Biochemist: How does this starting minibinder sit on its target, a peptidase C30 domain-containing protein from Gordonia?

Target: MPGPKTITRLAAAAIALTSAAGLGAAATSEANAVTREYPLSHCIGLSPNVVDVPFLARRTIVSTYAGNAYIATDFTSYFPGGYQSSARLDWHNLATGKRGSKVSNVRVNPPYQGVHYFVIPVSQIGRGRVNVTFGAVNRNALWSIPSTSCSGSVVIP

Starting design: QKLTRVQLIEKMIEYMERMEELAKEAGIDEDKADELIQNFLNKKLTEADASEDGDIDLDDDEFLAFVKKNQ

Structural biologist: Two helices lie against a surface made mostly of strands. Helix 1 covers the target's T35, I61, Y65 and Y70, while helix 2 runs along its S104 to R107 and P111 to Y117 stretches. All structures and binding effects here are computed, not measured in a laboratory.

Biochemist: The first step combines E10L in helix 1 with E35Y and L41Y in helix 2. E10 touches target A33 and hydrogen-bonds to T35, E35 grazes target N105, and L41 rests on target Y117. The predicted consequence?

Structural biologist: Decline, and a large one. The binder has no reliable placement, so I can't single out a substitution. The start remains the working design.

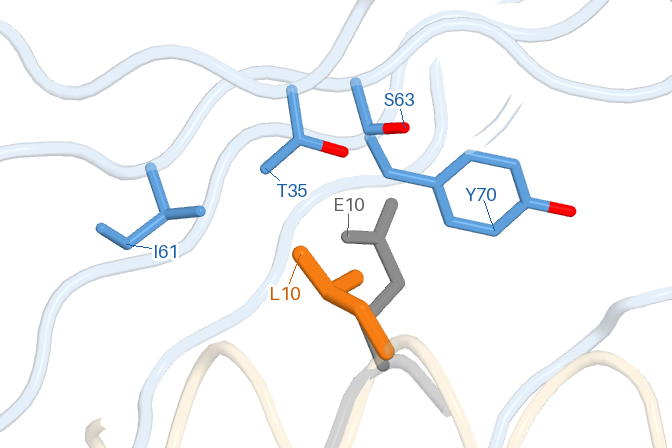
E10L near target T35, I61, S63 and Y70, with the old binder overlaid on the new pose, the old side chain gray, the new one orange and target residues blue. Here and below, any dashes link polar atoms that lie close in one sampled model; some don't hold up in repeat predictions, and the text doesn't count them.

Biochemist: N42, in helix 2, touches target G114 and hydrogen-bonds to the V115 backbone. Is N42Y bad news for binding?

Structural biologist: Yes, predicted binding suffers badly, and no trustworthy pose emerges. A bulky ring probably cannot fit where the small amide meets the target's backbone.

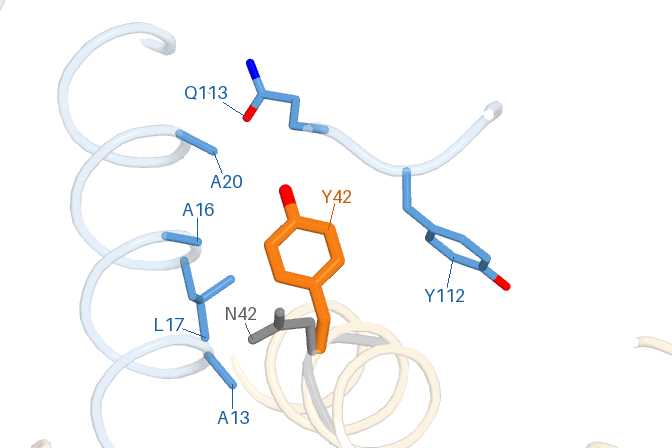
N42Y, with the old binder overlaid on the new pose and target residues including Y112 and Q113.

Biochemist: D49, in helix 2, only brushes target Q113. Does D49E bind more tightly than the working design?

Structural biologist: Yes, far more tightly in the prediction, so it is carried forward. E49 has no steady target contact, but binder E35 gains a hydrogen bond to target Q84, and binder Q38 one to the target's N105 backbone. The benefit may be indirect.

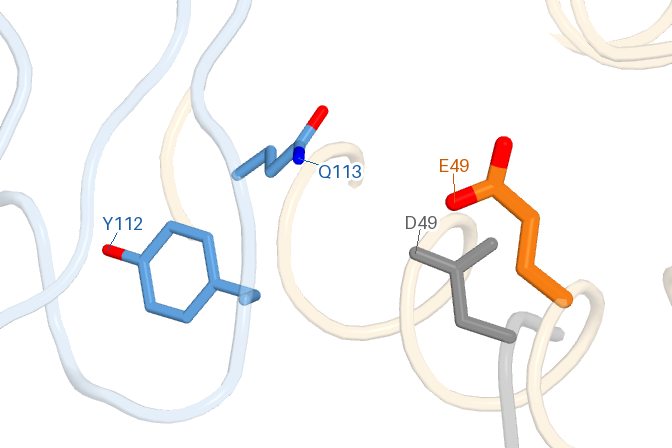
D49E beside target Y112 and Q113.

Biochemist: M16, in helix 1, lies against target Y70. Is M16L likely to be harmful?

Structural biologist: Yes, it's expected to be very harmful. Leucine still meets Y70, though binder Q38 loses its bond to target N105. Flexible methionine may fit the ring better than branched leucine, but the contacts don't explain so large a drop.

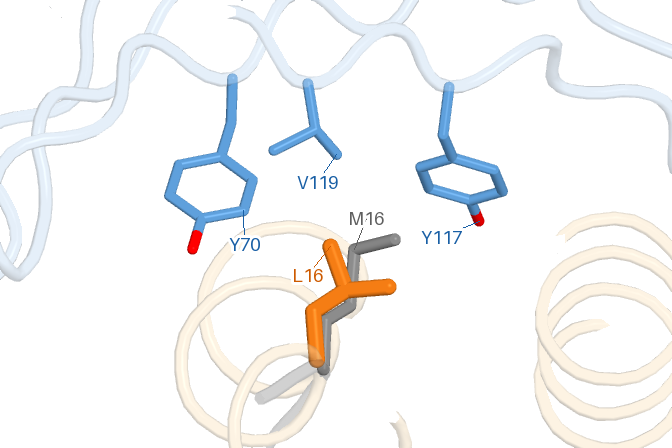
M16L with target Y70, Y117 and V119.

Biochemist: Is N42A predicted to strengthen or weaken binding? N42 now rests on target G114 and V115, still bonded to the latter's backbone.

Structural biologist: To weaken it. Alanine only skims target V106 and R107, and binder Q38 again loses its bond to target N105. Removing the amide that holds the V115 backbone is the likely cost.

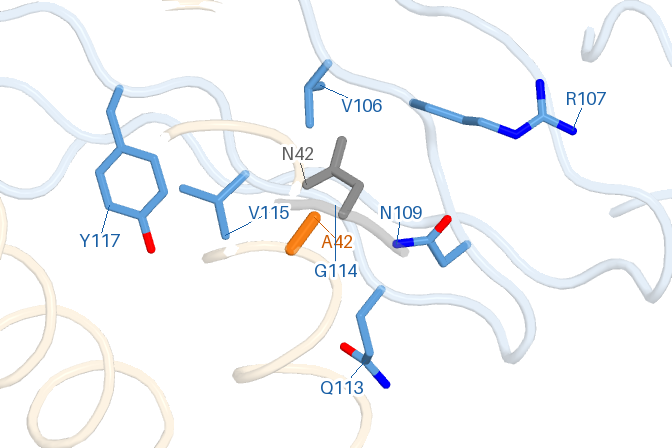
N42A among target V106, R107, G114 and V115.

Biochemist: T46, in helix 2, leans on target Y112. A verdict on the predicted effect of T46G?

Structural biologist: Improvement. It joins the working design. Glycine lightly touches target P111 and Q113, and binder N42 gains a backbone-to-backbone hydrogen bond with Q113. Losing the side chain may let the helix approach more closely.

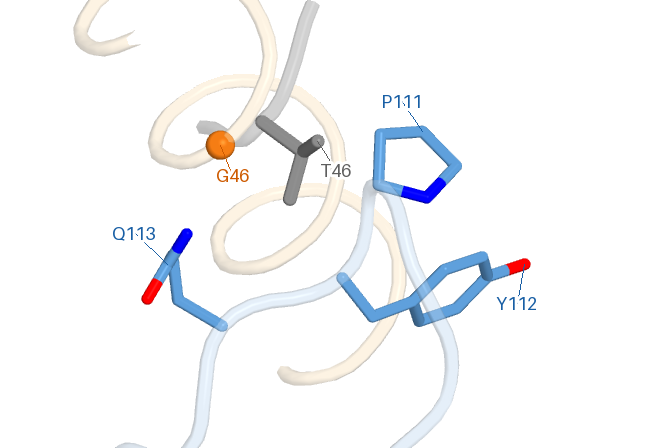
T46G beside target P111, Y112 and Q113.

Biochemist: Binder E49 now just grazes target Q113. Frankly, is E49Q bad news?

Structural biologist: Yes, modelled binding falls sharply. Q49 has no lasting contact and the binder shifts. Its R5 gains contacts with target D74 and G114, but its N42 loses the backbone-to-backbone bond with target Q113. Since aspartate also does worse here, both charge and length may matter, though no direct contact shows why.

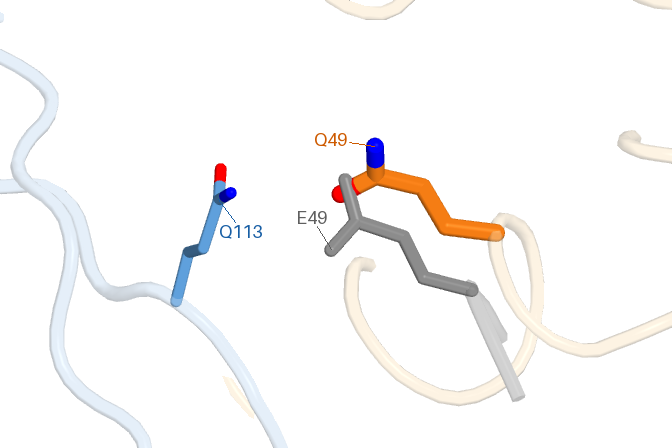
E49Q near target Q113.

Biochemist: Q38, in helix 2, hydrogen-bonds to target S104 and the N105 and Y117 backbones, and lies against V106 and Y117. Does Q38N bind more tightly?

Structural biologist: No, about as tightly by prediction, so Q38 stays. The pose shifts and the shorter amide keeps only the packing against Y117. Those hydrogen bonds may matter less than they appear to.

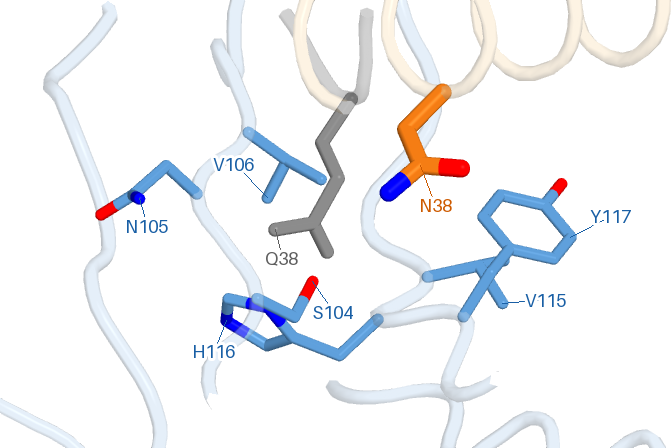
Q38N with target S104, N105, V106 and Y117.

Biochemist: Binder N42 now nestles among target Y112, Q113, V115 and Y117, hydrogen-bonding to Y117 and the Q113 and V115 backbones. Is N42S likely to hurt?

Structural biologist: Yes, weaker binding is expected. Serine merely brushes target V106 and R107, although binder I13 gains contact with target Y117. It is polar, but probably too short to replace asparagine.

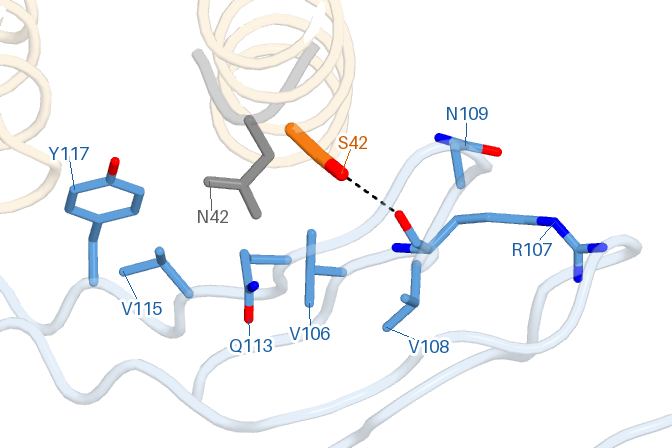
N42S among target V106, R107, Q113, V115 and Y117.

Biochemist: Next come K43V, L45R and E49I, all in helix 2. K43 rests on target Y112 and L45 on target Q113, which E49 grazes. Is binding predicted to strengthen or weaken?

Structural biologist: To weaken greatly. V43 and I49 keep similar contacts, while R45 forms a salt bridge with target D74 and hydrogen bonds to Q113. But the pose shifts, and binder R5 and E35 lose their bonds to target Q113 and Q84, respectively. Losing E49 may contribute, though this step doesn't isolate it.

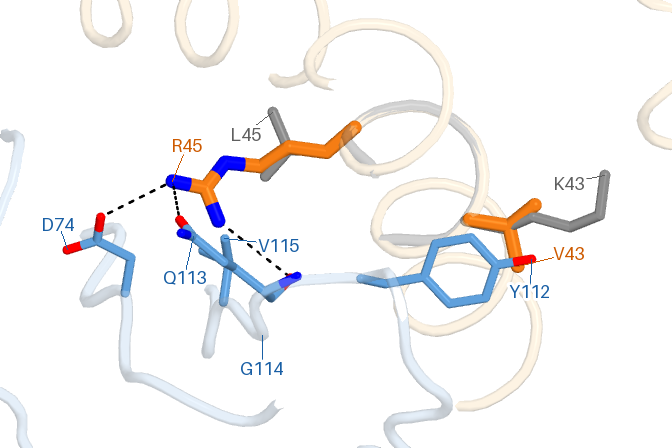
L45R and K43V near target D74, Y112, Q113 and V115, with the old binder overlaid on the new pose.

Biochemist: Now R5K and E14L in helix 1, with D55L in a loop. R5 pairs with target D74, bonds to Q113 and sits near the like-charged R59. E14 touches target Y65, and D55 has no steady partner. The predicted change?

Structural biologist: Negligible, so none is kept. K5 retains the salt bridge, L14 still meets Y65, and L55 stays unengaged. Either positive side chain may be able to serve target D74.

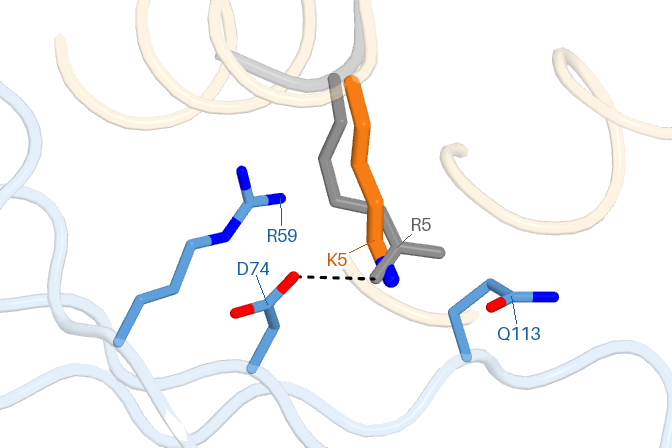
R5K with target R59, D74 and Q113.

Biochemist: Are V6N, M12Q and E17P, together in helix 1, bad news? V6 sits on target I61, M12 on target Y117, and E17 skims target A66, N68 and Y70.

Structural biologist: No, good news: predicted binding rises, and all three enter the working design. N6 hydrogen-bonds to target E37 and R59, Q12 to target Y117, and P17 lies against target Y65. The binder shifts, giving up some hydrogen bonds, including its R5's to target Q113. The amides plausibly suit these polar groups, and proline can stack on tyrosine, but the credit belongs to the set.

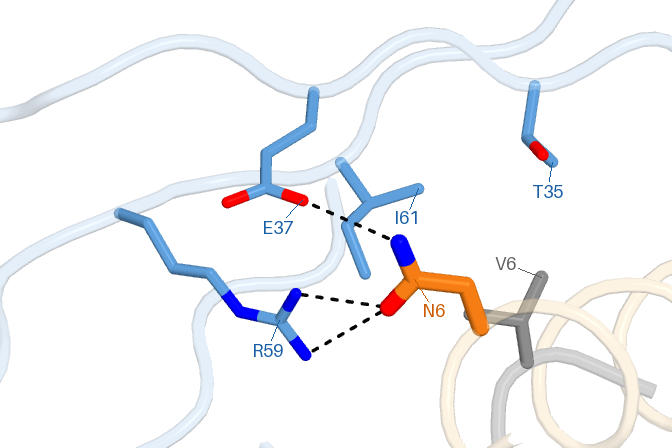
V6N with target T35, E37, R59 and I61.

Biochemist: In this new setting, binder Q38 has the same target partners as before. Does Q38N bind more tightly here?

Structural biologist: No, computed binding is again about equal, and Q38 stays. This time asparagine keeps the packing and the bonds to target S104 and N105, missing the one to Y117's backbone. Either amide length seems acceptable.

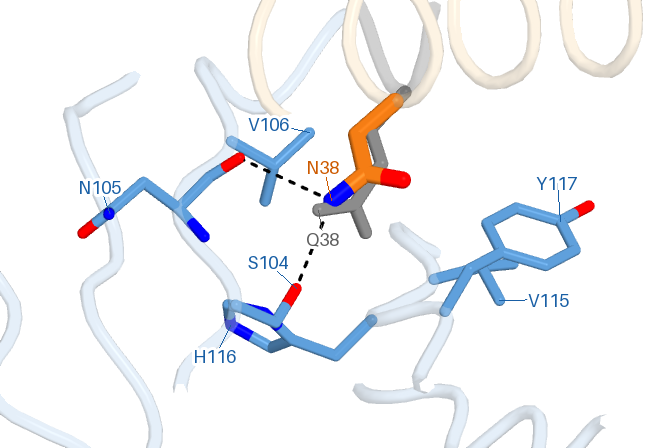
Q38N beside target S104, N105, V106 and Y117.

Biochemist: I13, in helix 1, contacts target A33 and Y70. Is I13W likely to be harmful?

Structural biologist: Yes, severely, according to the prediction. Tryptophan keeps A33, trades Y70 for Y65 and hydrogen-bonds to target T35. The binder moves, breaking its R5 salt bridge to target D74 and its N6 bond to target E37. The large ring probably displaces the helix.

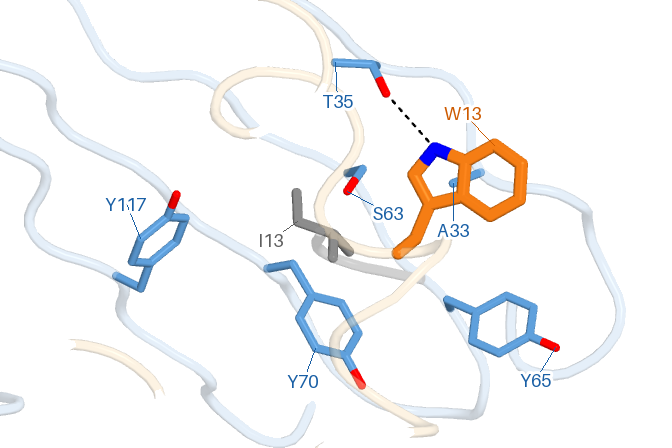
I13W near target A33, T35, Y65 and Y70.

Biochemist: L58, in a binder loop, makes no consistent target contact. Is L58W predicted to strengthen or weaken binding?

Structural biologist: Neither; predicted binding stays about the same, and L58 remains. Tryptophan reaches target P4, but that peripheral contact apparently adds little.

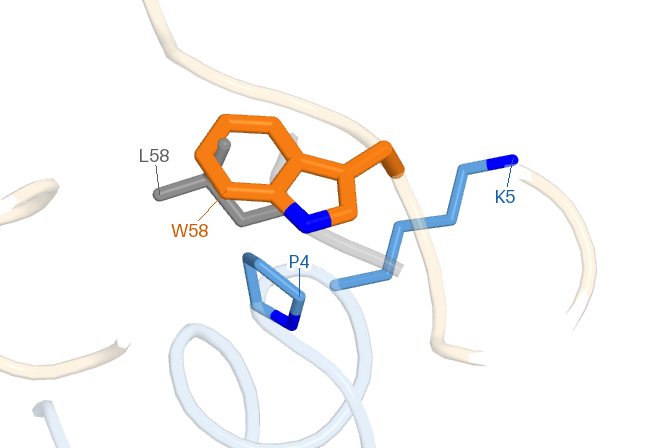
L58W beside target P4 and K5.

Biochemist: Take E14L in helix 1 with K43M and G46K in helix 2. E14 touches target N32, A33 and Y65 and bonds to A33's backbone, while K43 and G46 graze target Y112. A verdict on the prediction?

Structural biologist: Decline. L14 keeps only Y65, M43 has no steady contact, and K46 rests on Y112. Losing the glutamate's hydrogen bond or restoring a side chain at 46 could each cost something, but I can't separate them.

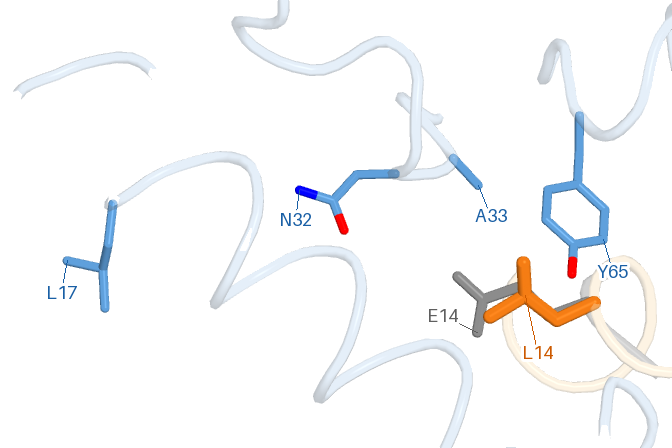
E14L with target N32, A33 and Y65.

Biochemist: E47, in helix 2, hardly reaches target Y112. Is E47K bad news?

Structural biologist: No, it's predicted to be neutral, and it isn't kept. Lysine touches Y112 just as lightly, and binder N42 gains contact with target V115. Charge seems unimportant at this edge.

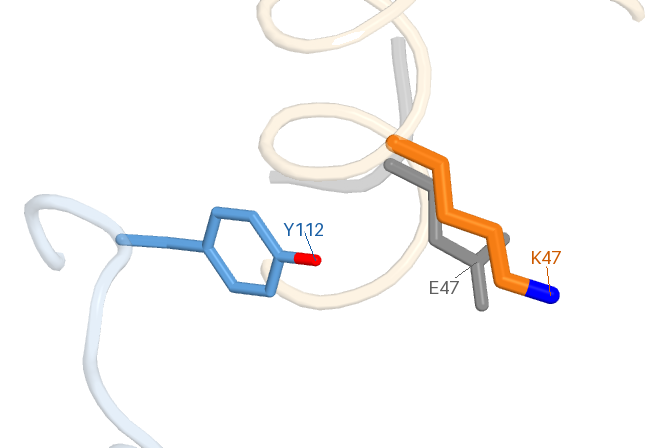
E47K near target Y112.

Biochemist: Which design comes out best overall?

Structural biologist: The one carrying V6N, M12Q, E17P, T46G and D49E. It is predicted to bind far better than the start, with a confidently modelled interface.

Final design: QKLTRNQLIEKQIEYMPRMEELAKEAGIDEDKADELIQNFLNKKLGEAEASEDGDIDLDDDEFLAFVKKNQ

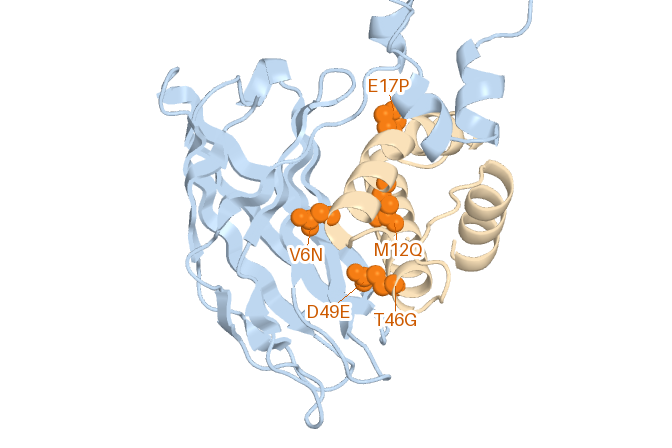
The whole final complex, with the target pale blue, the binder pale orange and side chains that differ from the start as orange spheres.

Biochemist: So what does this target want from a binder?

Structural biologist: On helix 1, the predictions favor moderately sized hydrophobic side chains, I13 and M16, against target Y70, and a positive residue at 5 facing target D74. As a set, they also favor amides at 6 and 12, bonding to target E37, R59 and Y117, with proline at 17 against target Y65.

On helix 2, they favor asparagine at 42 to hold the target's V115 backbone, either amide at 38, glycine at 46 and glutamate at 49, although that glutamate has no firm partner. Binder E35, N39 and L41 complete this face against target Q84, R107 and Y117, respectively, but none is tested alone.

They argue against bulky rings at 13 or 42, shorter side chains at 42, leucine at 16, and shortening or neutralizing the glutamate at 49. A new contact deserves caution whenever it comes with a shift that breaks existing ones.